# Tuning a nanobody against Vibrio alfacsensis Cas2

The starting design is a 119-residue nanobody that uses all three CDR loops to sit against two helices and the neighbouring loops of the CRISPR-associated endonuclease Cas2 from Vibrio alfacsensis. All structures and binding effects here are computed predictions, not measurements.

Target sequence: MLVLACFDIEDDKTRRQVGHLLGGYGDRVQRSVFEVLFKNPQECKKVFDDLMNIIDDGDDLRFYPLCKRCADKAVGSIENPGDLNRPLVI

Starting nanobody: QVQLQESGGGLVQAGGSLRLSCAASGSDFIFKRMGWYRQAPGKLRELVAAITGNGKTEYADSVKGRFTISRDNAKNTVYLQMNSLKAEDTAVYYCNAIYKSGYDEYEYWGQGTQVTVSS

Predicted starting complex, target first:
């Protein structure tokens, strides 16, 4: 389950904590954007809930699930954005 | 089933120190807030200290500068370092944790640990 995780977090320590947690599931592709891969919707919900318990009121956290067909059509200035077949660090 | 287990209570002389621990078991949750409350005989339960998921702390005025709350994310444990203890610190100390999931809020309490400060 590929997800585009985007955040806007004011506090630097909190922002690093969010980035560190998301780094366990995927790669940072922009400053506040991760492409993450979850095993199933339950893992996605658990990770989102944990991040919501880290951030402050007024911080913004968004998960956008990407289907394979949509991800295969992604374009960018960097080769193969949203590539579901890219190697994952295990 | 989430369970909170306090430890580190006991009898200590005034001016002494204790370190309370509270371990959460039965989950790997990141709690929105963990903390300590205390209740002395004949008194209402009161907040002592709390720490959020991002490490922000809150203290009761009566303990500022003497008590320090900290959190170990890897052990899912919260600590209360209590220094310069006074007789008025004598109470049962309760661990508390709050987990939020969507619109739901889950609150958990430990069974409490007795802290007694003697003259």
């Amino acid at each position: 389950m590929l997800v585009l995780a985007c955040f806007d977090i004011e506090d630097d320590k909190t922002r690093r904590q969010v980035g560190h947690l998301l780094g366990g599931y995927g790669d940072r592709v922009q400053r506040s954007v991760f492409e993450v891969l979850f095993k199933n919707p339950q893992e996605c919900k658990k990770v989102f809930d944990d991040l919501m318990n880290i951030i402050d009121d007024g911080d913004d956290l968004r998960f956008y699930p990407l289907c394979k067909r949509c991800a295969d059509k992604a374009v960018g200035s960097i080769e193969n954005p949203g590539d579901l077949n890219r190697p994952l660090v295990i | 089933q989430v369970q909170l287990q306090e430890s580190g209570g006991g009898l200590v002389q005034a001016g002494g120190s204790l370190r309370l621990s509270c371990a959460a078991s039965g989950s790997d949750f990141i709690f929105k807030r963990m903390g300590w409350y205390r209740q002395a005989p004949g008194k209402l339960r009161e907040l002592v200290a709390a720490i959020t998921g991002n490490g922000k702390t809150e203290y009761a005025d009566s303990v500022k500068g003497r008590f320090t709350i900290s959190r170990d994310n890897a052990k899912n444990t919260v600590y209360l370092q209590m220094n310069s203890l006074k007789a008025e610190d004598t109470a049962v100390y309760y661990c508390n944790a709050i987990y939020k999931s969507g619109y739901d809020e889950y609150e958990y309490w430990g069974q409490g640990t007795q802290v007694t400060v003697s003259s």

Numbering runs sequentially along each chain, with no antibody scheme. The nanobody's CDR1 (including residues 28–32) and CDR3 (including 99–101) face the target helix carrying Lys45, Lys46, Asp49, Asp50, Asn53 and Ile54. CDR2 (including 53–56) reaches target Thr14 and Gln17 on the other helix, as well as Ile54 and the loop residue Asp56.

Each trial makes replacements in the working design, the best nanobody so far. They are carried forward only when they improve it.

## Trial 1: Lys56→Glu and Tyr99→Ala

Nanobody Lys56 forms a salt bridge with target Asp56, and Tyr99 rests against target Asn53. Replacing them is predicted to be harmful, and no reliable pose emerges. Glutamate probably repels the aspartate, while alanine gives up the ring's contact surface.

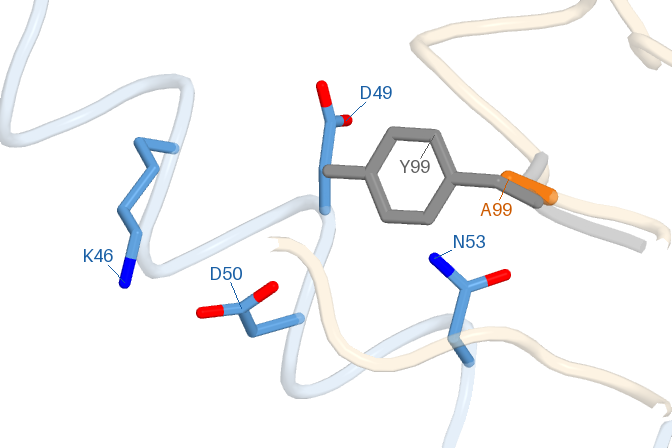
Tyr99→Ala near target Asp49, Asp50 and Asn53, with the old side chain gray, the new one orange and target residues blue. Only one of the repeated predictions is pictured each time, with dashes for its possible hydrogen bonds; the text counts only contacts that most of the models share.

## Trial 2: Asn54→Ile and Tyr99→Asn

Nanobody Asn54 hydrogen-bonds to target Thr14, Asp56 and the Ile54 backbone, while nestling against Thr14 and Ile54. Tyr99 leans on target Asn53. The predicted effect is strongly negative, with no dependable placement. Isoleucine's side chain cannot hydrogen-bond, a plausible cause, although the lost tyrosine may contribute.

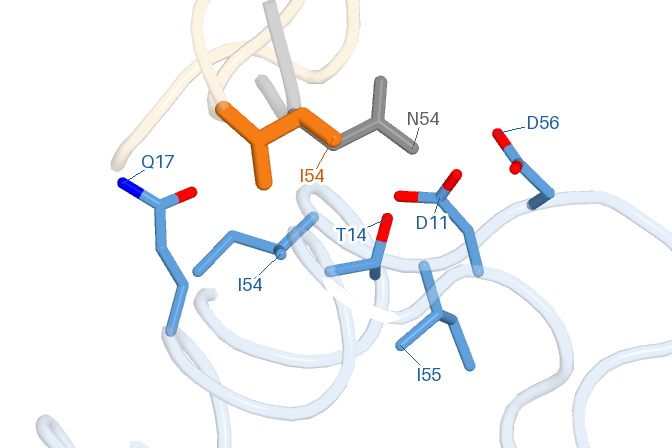
Asn54→Ile beside target Thr14, Ile54 and Asp56.

## Trial 3: Phe29→Lys, Lys32→Tyr and Asn54→His

Phe29 only grazes target Asp50. Lys32 lies against target Asn53 and hydrogen-bonds to the Ile55 backbone, while Asn54 links target Thr14, Ile54 and Asp56. This set is predicted to be damaging.

Lys29 finds no lasting partner. Tyr32 stays against target Asn53, with a backbone hydrogen bond there, and also bonds to Asp57. His54 keeps the bond to the target Ile54 backbone but merely presses against Thr14 and Asp56. Nanobody Ile30 and Gly53 lose their bonds to target Asp50 and Gln17. These losses seem to outweigh the gains, which include a salt bridge from Lys100 to target Asp57.

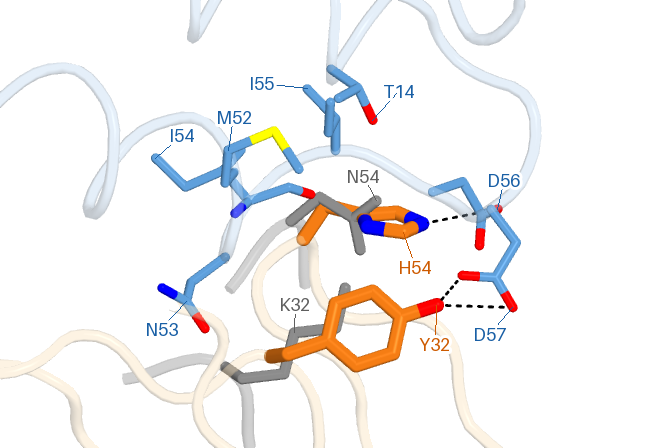
Asn54→His and Lys32→Tyr among target Thr14, Asn53, Asp56 and Asp57.

## Trial 4: Asp28→Gln and Lys56→Asn

Both old residues form salt bridges, Asp28 with target Lys46 and Lys56 with target Asp56. The pair is predicted to be harmless but brings no gain, so it is set aside. Gln28 makes a backbone hydrogen bond with target Lys46, and Asn56 only brushes Asp56. Neither salt bridge appears essential here.

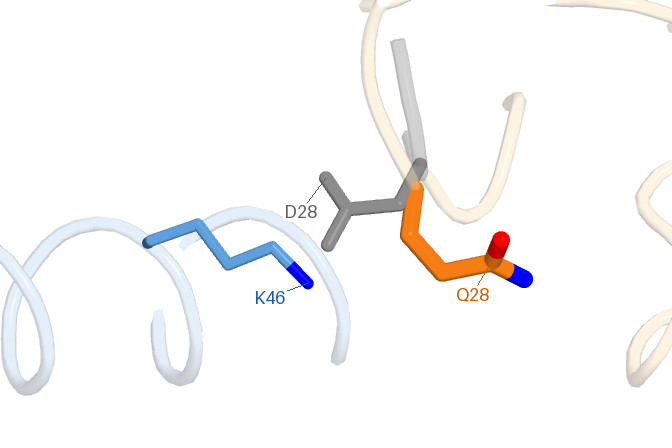
Asp28→Gln next to target Lys46.

## Trial 5: Phe31→Tyr, Tyr99→Arg and Glu107→Asp

Phe31 skims target Asn53, Tyr99 rests against it, and Glu107 has no consistent target contact. Together the replacements are predicted to be helpful, and all three enter the working design.

Arg99 forms a salt bridge with target Asp49, while Tyr31 and Asp107 remain as peripheral as their predecessors. A long, positive side chain suits this acidic stretch of helix and is the likeliest explanation, though it was not tested alone.

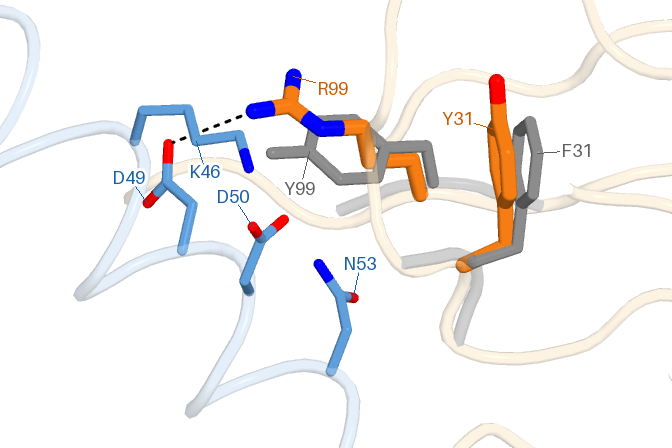
Tyr99→Arg and Phe31→Tyr near target Asp49, Asp50 and Asn53.

## Trial 6: Asp28→Ile and Phe29→Thr

Asp28 pairs with target Lys46, and Phe29 now lies against that same lysine. This combination is predicted to be very harmful, leaving the pose uncertain. Since trial 4 tolerated glutamine at 28, charge loss alone is an unlikely cause. A branched, nonpolar residue there, or the missing ring at 29, may unsettle CDR1.

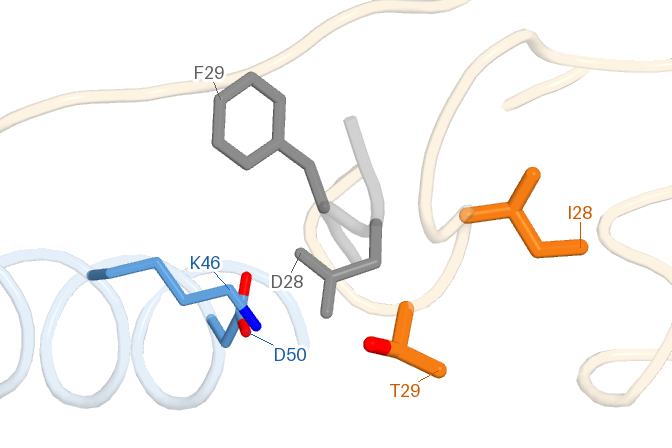
Asp28→Ile and Phe29→Thr near target Lys46 and Asp50, with the variant laid onto the earlier design's pose.

## Trial 7: Gly53→Leu, Asn54→Tyr and Ser101→Gly

Gly53 makes a backbone hydrogen bond with target Gln17, Asn54 bonds to target Thr14, Ile54 and Asp56, and Ser101 bonds to target Lys45 and Asp49. The predicted effect is sharply negative, and the nanobody has no convincing placement. Bulkier side chains may crowd CDR2 off the target just as CDR3 loses its serine hydroxyl.

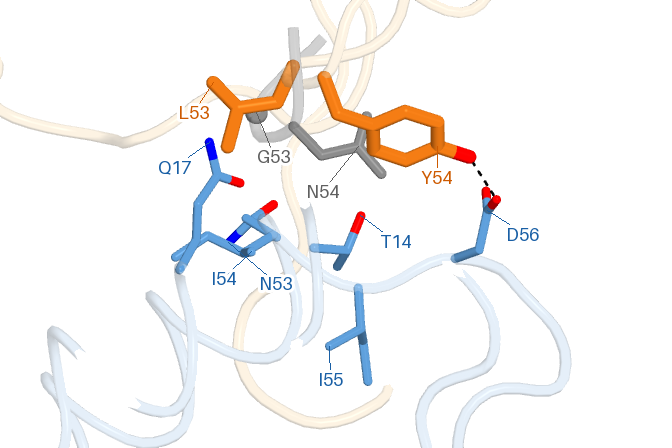
Asn54→Tyr and Gly53→Leu near target Thr14, Gln17, Ile54 and Asp56.

## Trial 8: Phe29→His, Ile30→His and Ser101→Asn

Phe29 leans on target Lys46. Ile30 fits against target Asp50 and Ile54, with backbone hydrogen bonds to Asp50 and Asn53, and Ser101 bonds to target Lys45 and Asp49. These replacements are predicted to be severely damaging, and the pose is unresolved. Polar histidines may substitute poorly for CDR1's hydrophobic side chains, and asparagine may not fit serine's place.

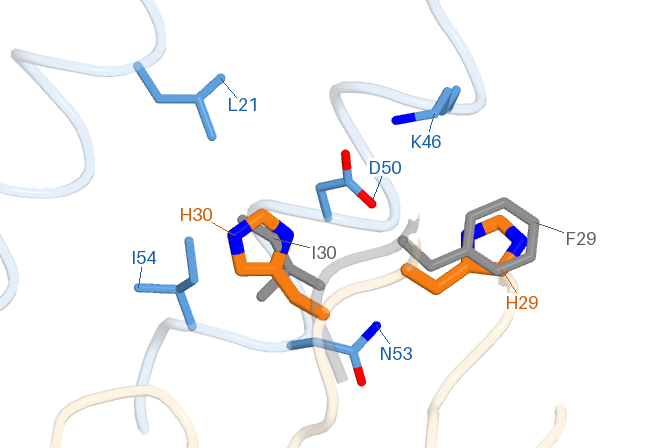
Ile30→His and Phe29→His near target Leu21, Lys46, Asp50 and Ile54.

## Trial 9: Lys56→Arg, Arg99→Tyr and Gly102→Lys

Lys56 and Arg99 form salt bridges with target Asp56 and Asp49 respectively, while Gly102 just brushes Asp49. The predicted effect is negative.

Arg56 preserves its bridge, and Lys102 adds little contact. Tyr99 gives up the Asp49 bridge, instead bonding to target Asp50 and resting on Asn53. Nanobody Ser101 loses its bonds to target Lys45 and Asp49, and Lys32 its bond to Ile55. A weakened CDR3 grip is the likely problem.

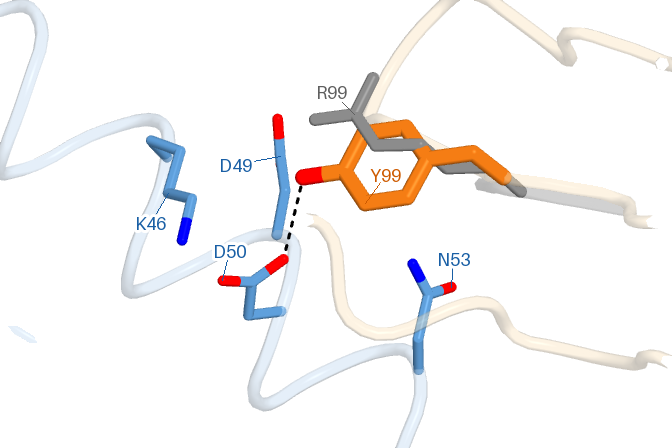
Arg99→Tyr near target Asp49, Asp50 and Asn53.

## Trial 10: Gly55→Asp and Lys56→Arg

Gly55 has no persistent target contact, and Lys56 pairs with target Asp56. The change is predicted to be advantageous, and both replacements join the working design.

Asp55 gains a salt bridge with target Lys13, and Arg56 maintains the one with Asp56. CDR2 now complements both target charges, which may explain the gain, but the contributions cannot be separated.

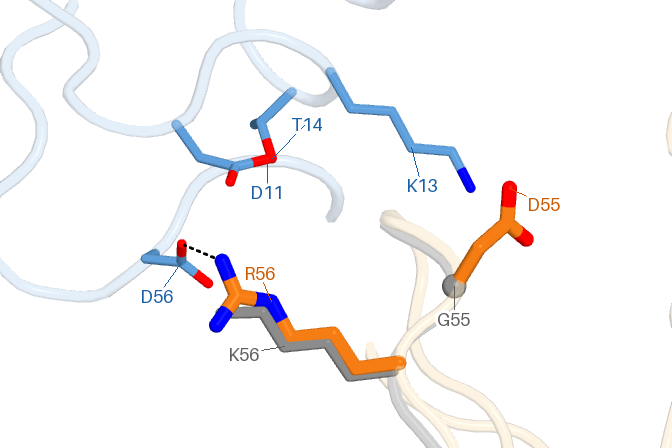
Lys56→Arg and Gly55→Asp near target Lys13 and Asp56.

## Trial 11: Asp28→Glu, Ile30→Leu and Ser101→Thr

Asp28 now only skims target Lys46 and Asp50. Ile30 sits against target Asp50 and Ile54 with backbone bonds to Asp50 and Asn53, and Ser101 bonds to target Lys45 and Asp49. These chemically conservative replacements are predicted to be harmful.

Glu28 gains a backbone bond with target Lys46, and Lys32 a salt bridge with Asp57. However, Leu30 loses the bond to target Asn53, Thr101 scarcely reaches serine's partners, and Phe29 leaves Lys46. Exact shape seems to matter here.

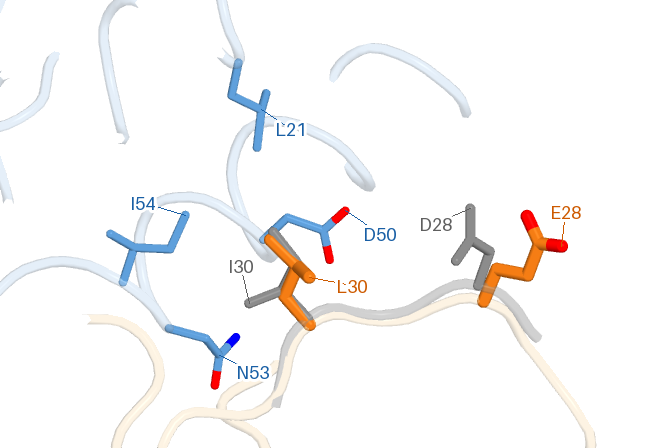
Ile30→Leu and Asp28→Glu, shown with target Leu21, Asp50, Asn53 and Ile54.

## Trial 12: Ile30→Thr and Asn54→Tyr

Both old residues touch target Ile54. Ile30 also holds target Asp50 and Asn53, and Asn54 bonds to Thr14 and Asp56. The predicted effect is heavily negative, with no trustworthy pose. Threonine offers less hydrophobic surface, and tyrosine is probably too large to reproduce asparagine's bonds.

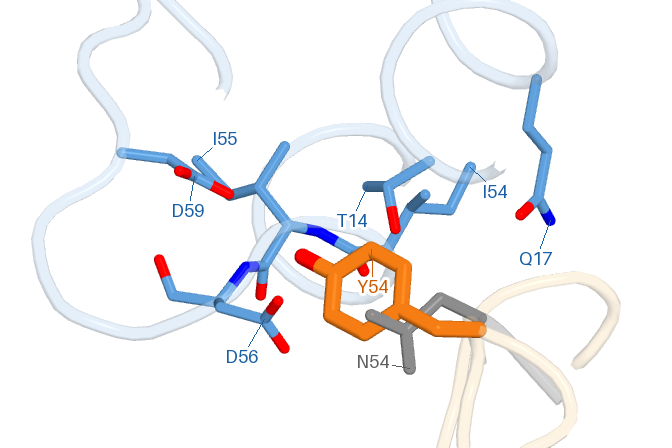
Asn54→Tyr near target Thr14, Ile54 and Asp56, with the variant overlaid on the earlier design's pose.

## Trial 13: Ile30→Lys, Asn54→Gly and Arg56→Thr

Ile30 contacts target Asp50, Asn53 and Ile54, Asn54 links target Thr14, Ile54 and Asp56, and Arg56 pairs with Asp56. This trio is predicted to be highly damaging.

Lys30 still lies against target Asp50 and Ile54 but loses the backbone bond to Asp50. Gly54 retains only a backbone-to-backbone bond with target Ile54, Thr56 disengages, and Gly53 and Phe29 let go of target Gln17 and Lys46. New salt bridges from Lys32 and Lys100 to target Asp57 apparently cannot offset so loose a CDR2.

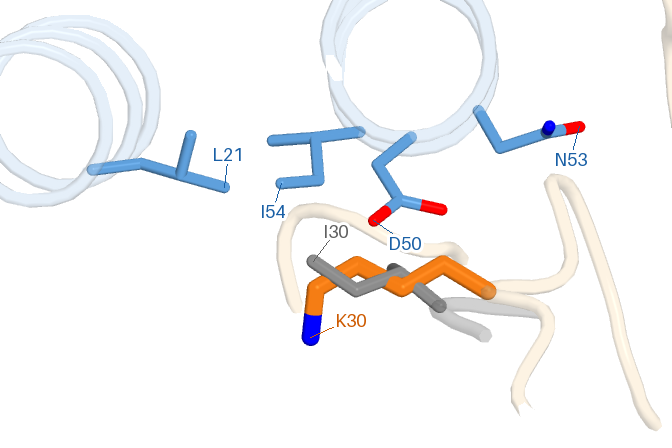
Ile30→Lys beside target Leu21, Asp50, Asn53 and Ile54.

## Trial 14: Lys32→Gln and Arg56→Gly

Lys32 rests on target Asn53 and bonds to the Ile55 backbone, while Arg56 pairs with target Asp56. Replacing both is predicted to be harmful.

Gln32 stays on target Asn53, making a backbone bond there, but misses Ile55. Gly56 has no stable contact. Nanobody Asp55 also loses target Lys13, and Phe29 loses Lys46, suggesting that both loops loosen.

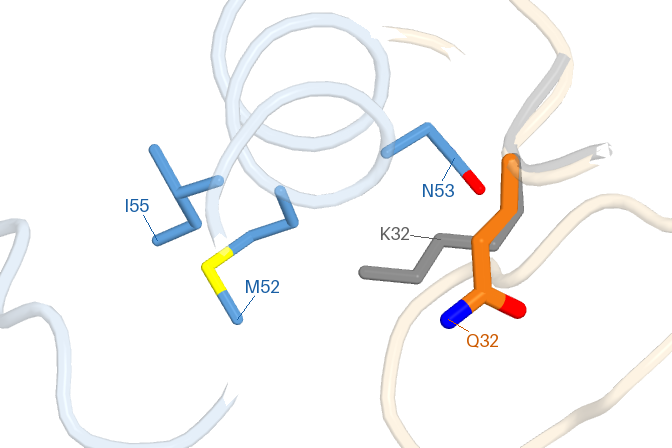
Lys32→Gln near target Met52, Asn53 and Ile55.

## Trial 15: Asn54→Tyr and Arg56→Leu

Both old residues engage target Asp56, and Asn54 also bonds to target Thr14 and Ile54. The outcome is predicted to be very damaging, and no pose can be trusted. Bulky, largely nonpolar side chains probably leave the aspartate without suitable partners.

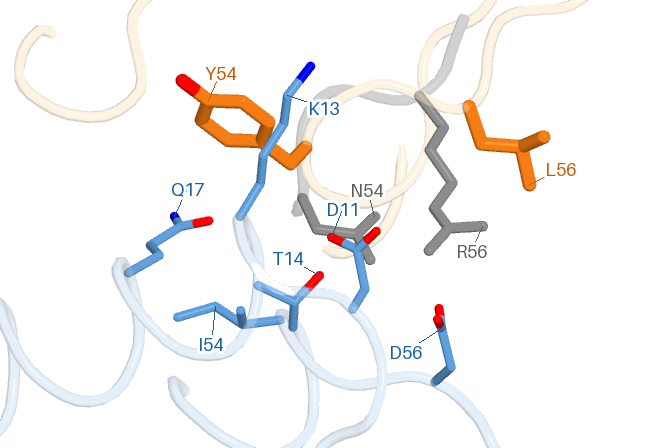
Asn54→Tyr and Arg56→Leu near target Thr14, Ile54 and Asp56.

## Trial 16: Tyr31→Arg and Arg56→Asn

Tyr31 makes only glancing contact with target Asn53, while Arg56 bridges to target Asp56. The predicted effect is strongly negative, with an uncertain pose. Asn56 was tolerated in trial 4, albeit in a different background, so suspicion falls on Arg31. Its predecessor's contacts do not explain this, though the ring may support the loop's shape.

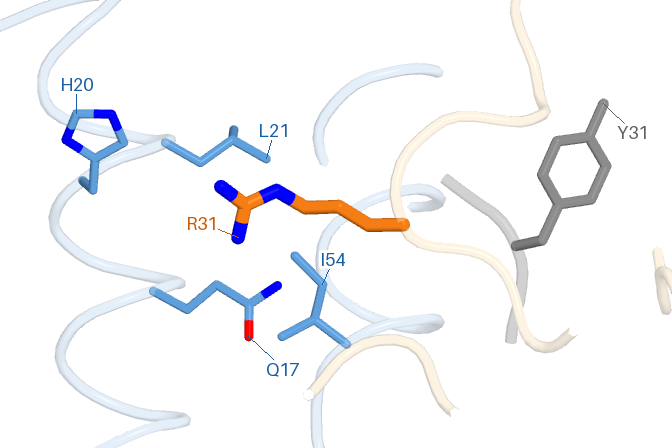
Tyr31→Arg with target Gln17, His20, Leu21 and Ile54, the variant superimposed on the earlier design's pose.

## Trial 17: Asp55→His and Lys100→Ala

Asp55 pairs with target Lys13, and Lys100 makes a backbone hydrogen bond with target Asn53. The replacements are predicted to be tolerated, with no real change, and are not kept.

Ala100 preserves the backbone bond, which seems not to need lysine's side chain. His55 only grazes target Gln17, and Lys32 loses its bond to target Ile55. The bridge to Lys13 therefore looks dispensable in this setting.

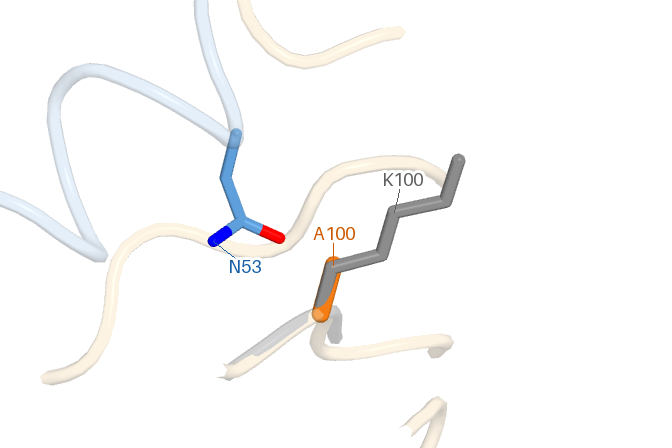
Lys100→Ala beside target Asn53.

## Trial 18: Tyr31→Trp and Asn54→Leu

Tyr31 lightly touches target Asn53, and Asn54 bonds to target Thr14, Ile54 and Asp56. A large negative effect is predicted, without a credible pose. Leucine resembles asparagine in shape but lacks its amide, consistent with a need for those hydrogen bonds. Tryptophan's bulk could also contribute.

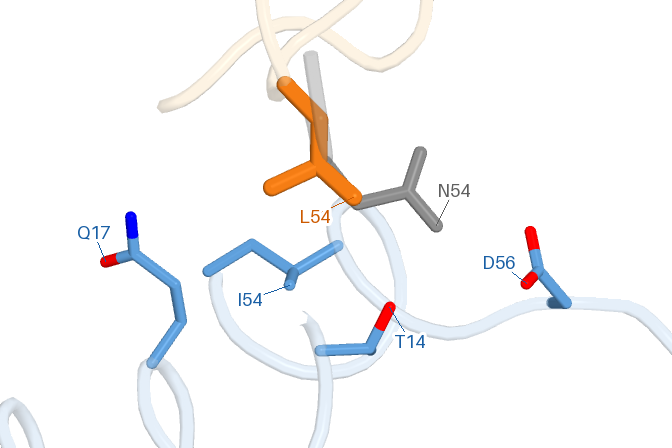
Asn54→Leu among target Thr14, Gln17, Ile54 and Asp56.

## Trial 19: Phe29→Tyr, Gly53→Arg and Arg99→Phe

Phe29 lies against target Lys46, Gly53 makes a backbone bond with target Gln17, and Arg99 pairs with target Asp49. The set is predicted to be very harmful, and the nanobody's placement is unreliable. Phenylalanine cannot form the salt bridge, and arginine may not fit where glycine approaches the helix.

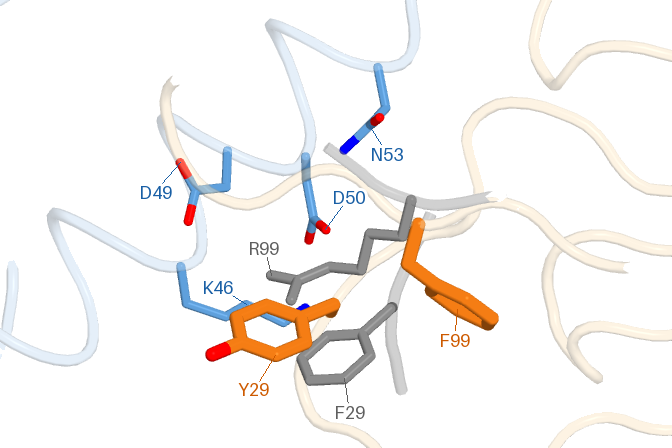
Phe29→Tyr and Arg99→Phe near target Lys46, Asp49, Asp50 and Asn53, with the variant laid onto the earlier design's pose.

## The final design

The best design is the one from trial 10, carrying Phe31→Tyr, Gly55→Asp, Lys56→Arg, Tyr99→Arg and Glu107→Asp. It is predicted to be far better than the start, with a confidently modelled interface.

Final nanobody: QVQLQESGGGLVQAGGSLRLSCAASGSDFIYKRMGWYRQAPGKLRELVAAITGNDRTEYADSVKGRFTISRDNAKNTVYLQMNSLKAEDTAVYYCNAIRKSGYDEYDYWGQGTQVTVSS

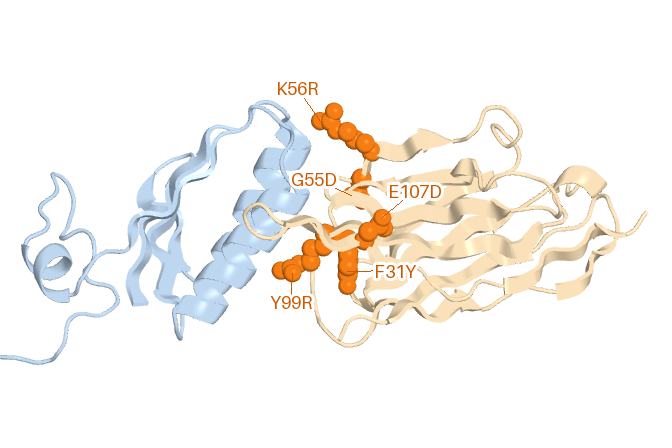
The final complex, with the target pale blue, the nanobody pale orange and side chains that differ from the start as orange spheres.

## What this target wants from a binder

The predictions favor a closely fitted core around target Ile54. Nanobody Asn54 supplies a compact amide for target Thr14, Asp56 and the Ile54 backbone, and Ile30 supplies a branched hydrophobic side chain against Asp50 and Ile54. Every variant replacing either fared worse, although always alongside other replacements.

Around that core, they favor glycine at nanobody position 53 beside target Gln17, phenylalanine at 29 against Lys46, lysine at 32 reaching Ile55, and a small serine hydroxyl at 101 for Lys45 and Asp49. Phenylalanine or tyrosine suits position 31.

Complementary charges are favored at the edges: nanobody Arg99 for target Asp49, Arg56 for Asp56, and Asp55 for Lys13. Positions 28, 55, 56 and 100 show some latitude. The predictions argue against bulk at 53, nonpolar or aromatic residues at 54, an acid facing target Asp56, and trading the core's hydrogen bonds for contacts with target Asp57.